Scientist: A proline sits in a strand of our target, ribosomal protein uL24 from an unclassified Candidatus Dependentiae bacterium, with a nanobody's tryptophan lying against it.

The target sequence is: MKMKKNDLVVVVSGDDKGKTGPIIDVSSKKGKVKVQNVGVAVRHARARRQGETSGIRKQERWIDASNVKKIEQ

The starting nanobody is: QVQLVESGGGLAKPGGSLRLSCVATGTLSKHYNAGWYRQAPGKDRELVAEIDVLGVTNYADSVKGRFTISRDDAKNAVYLQMSDLKSEDTAVYYCNIRQWRRVRGRPEYFEYWGQGTRVTVSS

The two are predicted to dock like this:
């Protein structure tokens, strides 16, 4: 099934089963997608210059496209 | 516009049962998550039970084995069957529904709350 940015999907298997959201990124080559607020990992961003404050970033993980299904409006 | 109407609260004795109902007015997408929350006087609102779009349920430890959440999509209704009630179950119970919908082509996230139904458990 063809997946594209902004498609609304439900996760049908894995640790995030039952979660819903729009697709925010697609990798057709790897067969993976990112879904808003699904598979979120907290990352600690390193300071790049002396004196800069380190930050915390949230990032959705790439998940296998076979683990999602499109949902109708 | 979606509005949630809870009913089924009231007075119960310890060991008794109540069934709460939450009926949505207006149009819901078929793909919503729902839950029941409660708030006792002087405490924060806490999750009691939830059911997702696939029918998978999750319960607070304090209610496992006593409460059952279910949904009836034909009626746009969510239920909480409460059994073996205890005094610590006394609270106002709120229905919650969450869903993604498109507005002018853009996905947006909506969350709806009912006004609450009071459950009192006393001897």
């Amino acid at each position: 099934m063809k997946m594209k940015k902004n498609d609304l999907v439900v996760v049908v298997s894995g640790d995030d089963k039952g979660k819903t959201g729009p697709i925010i990124d697609v990798s057709s080559k790897k067969g993976k997608v990112k879904v808003q607020n699904v598979g979120v990992a907290v990352r600690h961003a390193r300071a790049r210059r002396q004196g800069e404050t380190s930050g915390i970033r949230k990032q959705e993980r790439w998940i296998d496209a076979s683990n999602v299904k499109k949902i109708e409006q | 516009q979606v509005q949630l109407v809870e009913s089924g609260g009231g007075l119960a004795k310890p060991g008794g049962s109540l069934r709460l109902s939450c009926v949505a007015t207006g149009t819901l997408s078929k793909h919503y998550n729902a839950g029941w929350y409660r708030q006792a006087p002087g405490k924060d609102r806490e999750l009691v039970a939830e059911i997702d779009v696939l029918g998978v349920t999750n319960y607070a430890d304090s209610v496992k084995g006593r409460f059952t959440i279910s949904r009836d999509d034909a009626k746009n209704a969510v239920y909480l069957q409460m059994s073996d009630l205890k005094s610590e179950d006394t609270a106002v119970y709120y229905c919650n529904i969450r869903q993604w919908r498109r507005v002018r082509g853009r996905p947006e996230y909506f969350e709806y709350w009912g006004q609450g139904t009071r459950v009192t458990v006393s001897s």

Colleague: Numbering runs sequentially along each chain, without an antibody scheme. However plausible they look, all structures and binding effects here are computed, not measured.

Scientist: Each round alters the parent sequence, the best design so far. Does binding get better or worse with L54I and W100V?

Colleague: Far worse, the prediction says. In the parent, L54 in CDR2 rests on target V10, K17 and G18. W100 in CDR3 covers target L8, T20, G21, P22 and Q36 and hydrogen-bonds to T20's backbone. The variant has no reliable pose, and the blame can't be divided.

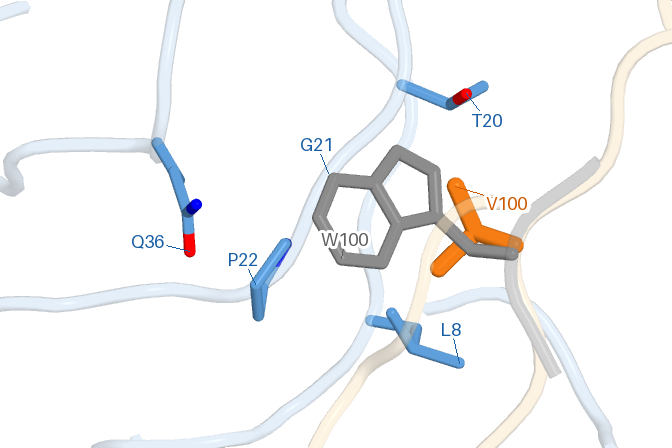
W100V laid onto the parent's pose by target L8, T20, G21, P22 and Q36, with the old side chain gray, the new orange and target residues blue. In every panel, a dashed line is a polar contact in that particular model; the text counts only contacts that most of the models share.

Scientist: Is W100Y harmful or helpful?

Colleague: Neither, as modelled. Tyrosine still covers target L8, T20, G21 and P22, though the Q36 contact and hydrogen bond go. A flat ring may be what counts, since glycine leaves the strand's surface open. The parent keeps W100.

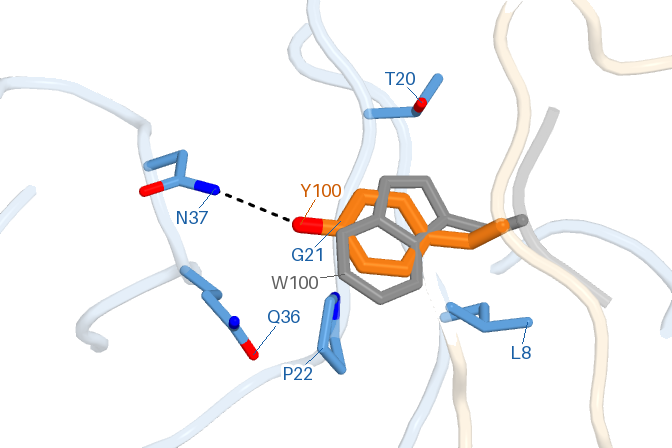
W100Y by target L8, T20, G21, P22, Q36 and N37.

Scientist: Could W100R give a tighter hold?

Colleague: No, a far looser one is predicted, with no dependable pose. Arginine is long but flexible and charged, probably a poor substitute for a ring over the target's leucine and proline.

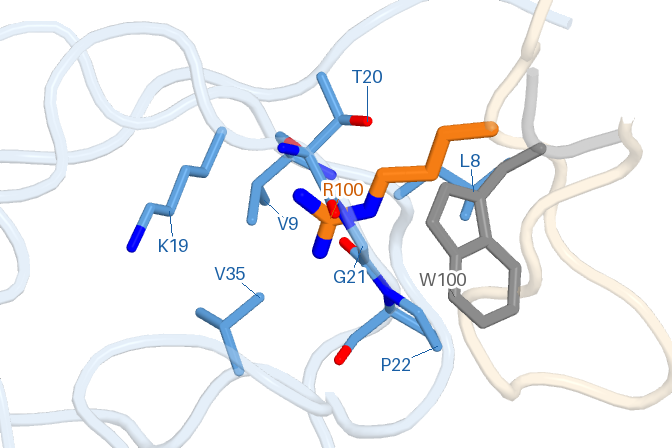
W100R laid onto the parent's pose by target L8, T20, G21 and P22.

Scientist: Pick the word for H31Y with V53Q: stronger or weaker?

Colleague: Weaker, by prediction. The parent's H31 in CDR1 meets target I71, and V53 in CDR2 meets target V10 and T20. The variant finds no convincing placement. A polar amide may sit badly against V10, but the bulkier tyrosine could equally be responsible.

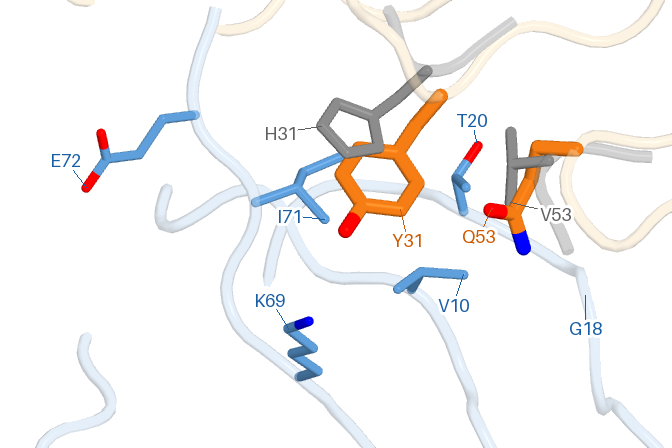
H31Y and V53Q by target V10, G18, T20 and I71.

Scientist: Does L54N retain less affinity than the parent sequence?

Colleague: Yes, far less is expected, and the pose becomes uncertain. Asparagine is near leucine's size but polar, which suggests that the patch at target V10, K17 and G18 wants a hydrophobic partner.

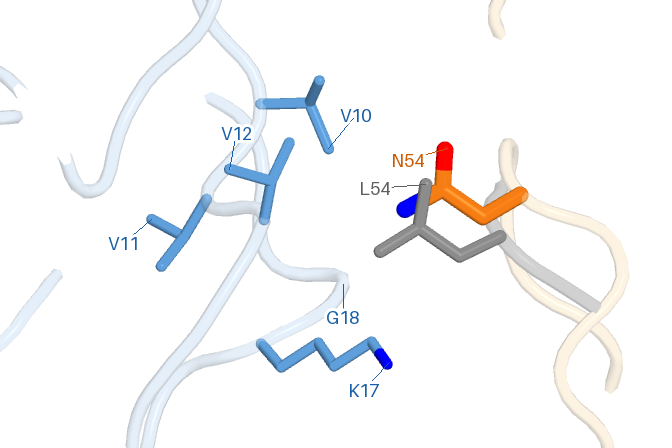
L54N by target V10, V12, K17 and G18.

Scientist: Tell me plainly whether D52Q with W100L helps or harms.

Colleague: It harms predicted binding. The parent's D52 in CDR2 lies against target G18, while the variant has no trustworthy pose. Losing the ring at 100 is a plausible cause, though neither swap appears alone.

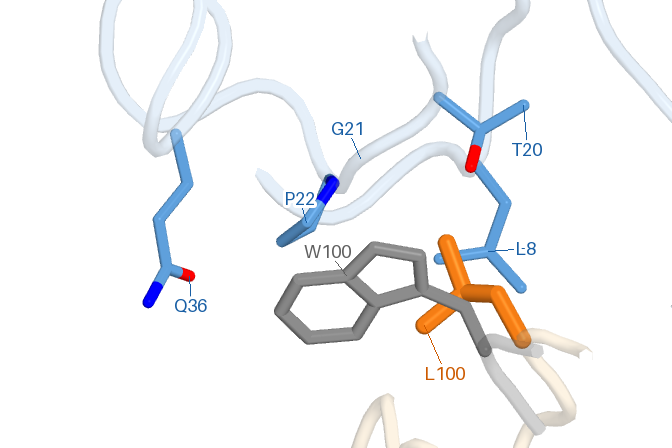
W100L by target L8, T20, G21, P22 and Q36.

Scientist: Is binding better or worse with S29T and P107V?

Colleague: Most likely neither, going by the model. In CDR1, S29 has no steady contact, and threonine only grazes target Q73. In CDR3, valine keeps proline's contacts with target L8 and P22 but loses N6. The parent stays.

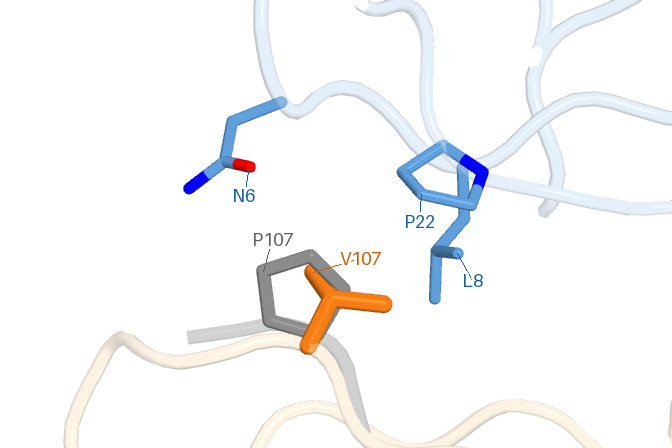
P107V by target N6, L8 and P22.

Scientist: Is V53L harmful or helpful?

Colleague: Neither, in the prediction. Leucine meets target V10 and T20 just as valine does, so the extra carbon seems to fit without adding anything. V53 stays.

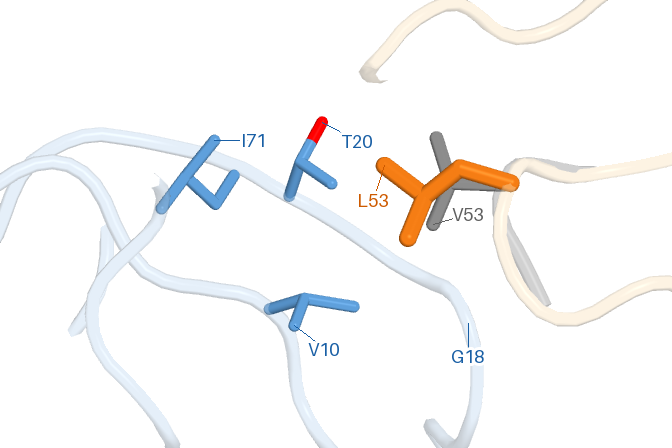
V53L by target V10, G18, T20 and I71.

Scientist: Could R102N tighten the hold?

Colleague: No, the computed hold stays similar. R102 in CDR3 hydrogen-bonds to the backbone of target N6 and touches Q73. Asparagine trades those for target L8, which the binder's P107 stops touching. That bond looks dispensable, though the parent keeps R102.

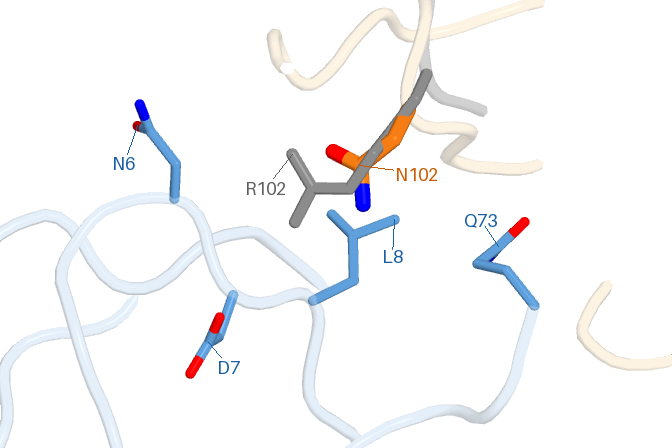
R102N by target N6, D7, L8 and Q73.

Scientist: Stronger or weaker with N33L?

Colleague: About equal, as predicted. N33 in CDR1 only brushes target G18 and T20, and leucine makes no lasting contact. The binder's D52 also leaves G18. There seems little to lose here, and the swap is dropped.

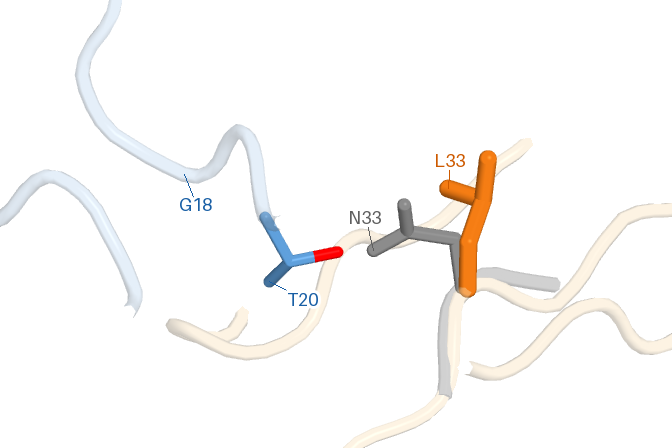
N33L by target G18 and T20.

Scientist: Does D52L retain less affinity than the parent sequence?

Colleague: No, it is predicted to hold more, and it becomes the parent. Leucine lies on target G18, as aspartate does, but its neighbours shift. The binder's V53 gains G18, L54 trades G18 for V12, and V56 reaches K17. Despite the target's nearby lysines, a nonpolar side chain may settle better here, because burying a charge is costly.

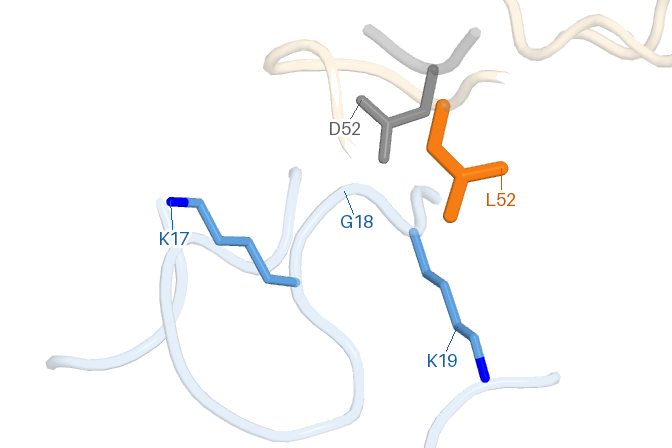
D52L by target K17, G18 and K19.

Scientist: Does N33Y with P107F help or harm?

Colleague: It helps, by the prediction, and both swaps carry forward. Y33 reaches past asparagine's glancing contact to lie against target K19 and hydrogen-bond to T20's backbone. F107 keeps target N6, L8 and P22 and adds Q73. The binder's W100 gains N37, and G105's backbone bonds to N6 as R102's bond goes. This round can't separate the two rings' contributions.

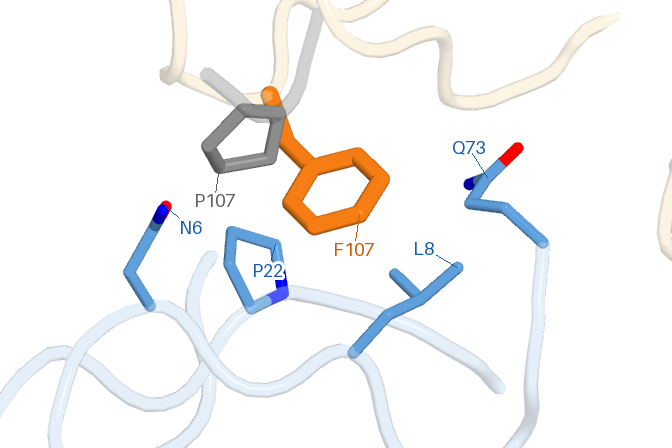
P107F by target N6, L8, P22 and Q73.

Scientist: Better or worse with V56I and E108V?

Colleague: Most likely neither, as computed. Isoleucine in CDR2 touches target K17 as valine does, and position 108 in CDR3 has no steady contact either way. Neither swap is kept.

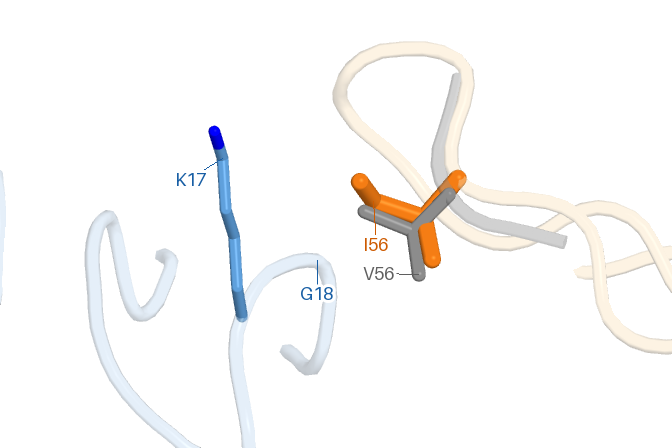
V56I by target K17 and G18.

Scientist: Are L54S and W100T harmful or helpful?

Colleague: Very harmful, the model suggests, leaving no credible pose. The parent's L54 now covers target V10, V12 and K17, and W100 spans the patch around P22. Small polar side chains probably can't cover those surfaces, though their separate costs are unknown.

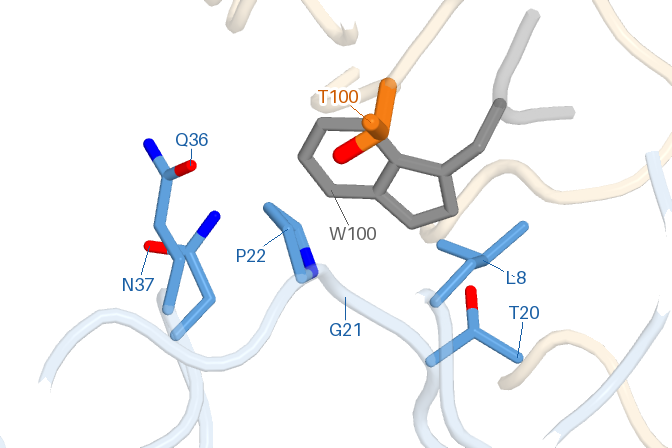
W100T by target L8, T20, G21, P22, Q36 and N37.

Scientist: Could S29M with E108V give a tighter hold?

Colleague: Yes, a tighter one is predicted, and both join the parent. Methionine reaches target Q73, where serine has no steady contact, while V108 still makes none. Methionine's length is the likelier explanation, since E108V brings no gain alongside V56I, but S29M never appears alone.

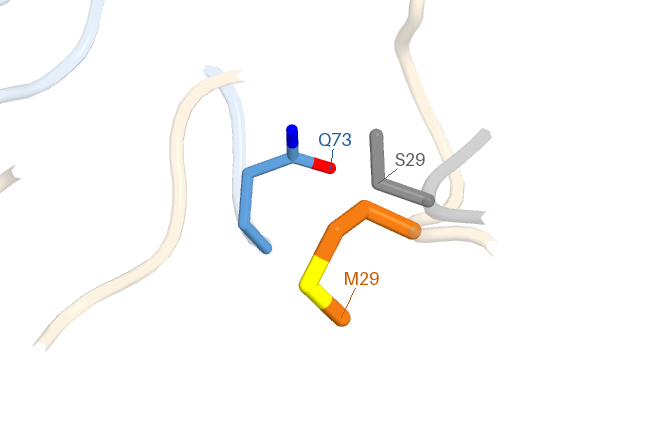
S29M by target Q73.

Scientist: Stronger or weaker with Y33N?

Colleague: Much weaker, in the prediction. Asparagine gives up target K19 and the bond to T20's backbone, merely skimming G18 and T20. The binder's Q99 gains a hydrogen bond to T20, but H31 loses I71, and V53 loses V10 and its backbone bond with G18. This lone reversal suggests that tyrosine also steadies its neighbours, so Y33 stays.

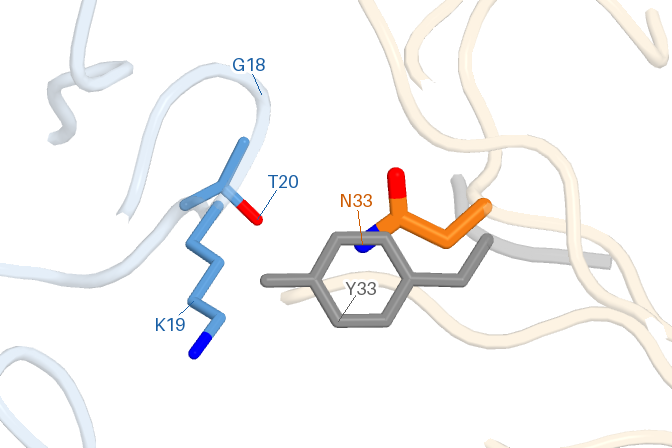
Y33N by target G18, K19 and T20.

Scientist: Which design is best overall?

Colleague: The one carrying S29M, N33Y, D52L, P107F and E108V. It has a confidently modelled interface and is predicted to bind far better than the start.

Its sequence is: QVQLVESGGGLAKPGGSLRLSCVATGTLMKHYYAGWYRQAPGKDRELVAEILVLGVTNYADSVKGRFTISRDDAKNAVYLQMSDLKSEDTAVYYCNIRQWRRVRGRFVYFEYWGQGTRVTVSS

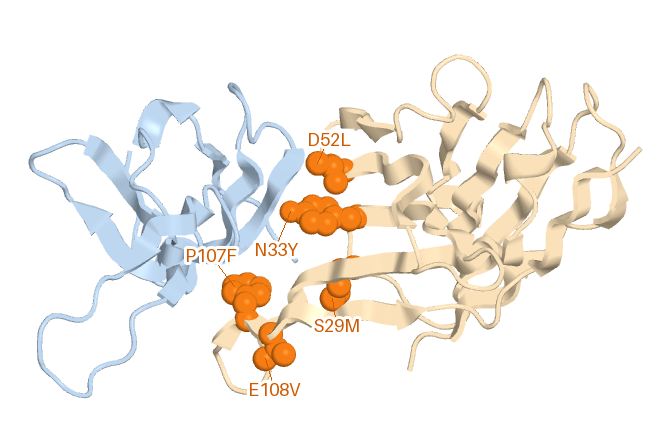
The final complex, with the target pale blue, the binder pale orange and side chains that differ from the start as orange spheres.

Scientist: So what does this target want from a binder?

Colleague: The predictions favor an aromatic ring at binder position 100, tryptophan or tyrosine, over target L8, T20, G21 and P22. They favor tyrosine at 33, against K19 and bonded to T20's backbone, and hydrophobic side chains at 52, 53 and 54, along V10, V12, K17 and G18. Phenylalanine at 107 and methionine at 29 both reach Q73, though each is supported only as part of a pair. Position 102 appears tolerant, as do 53 and 56 toward slightly larger hydrophobic residues. The predictions argue against losing the ring at 100, putting a polar residue at 54, keeping aspartate at 52, or shrinking 33 back to asparagine.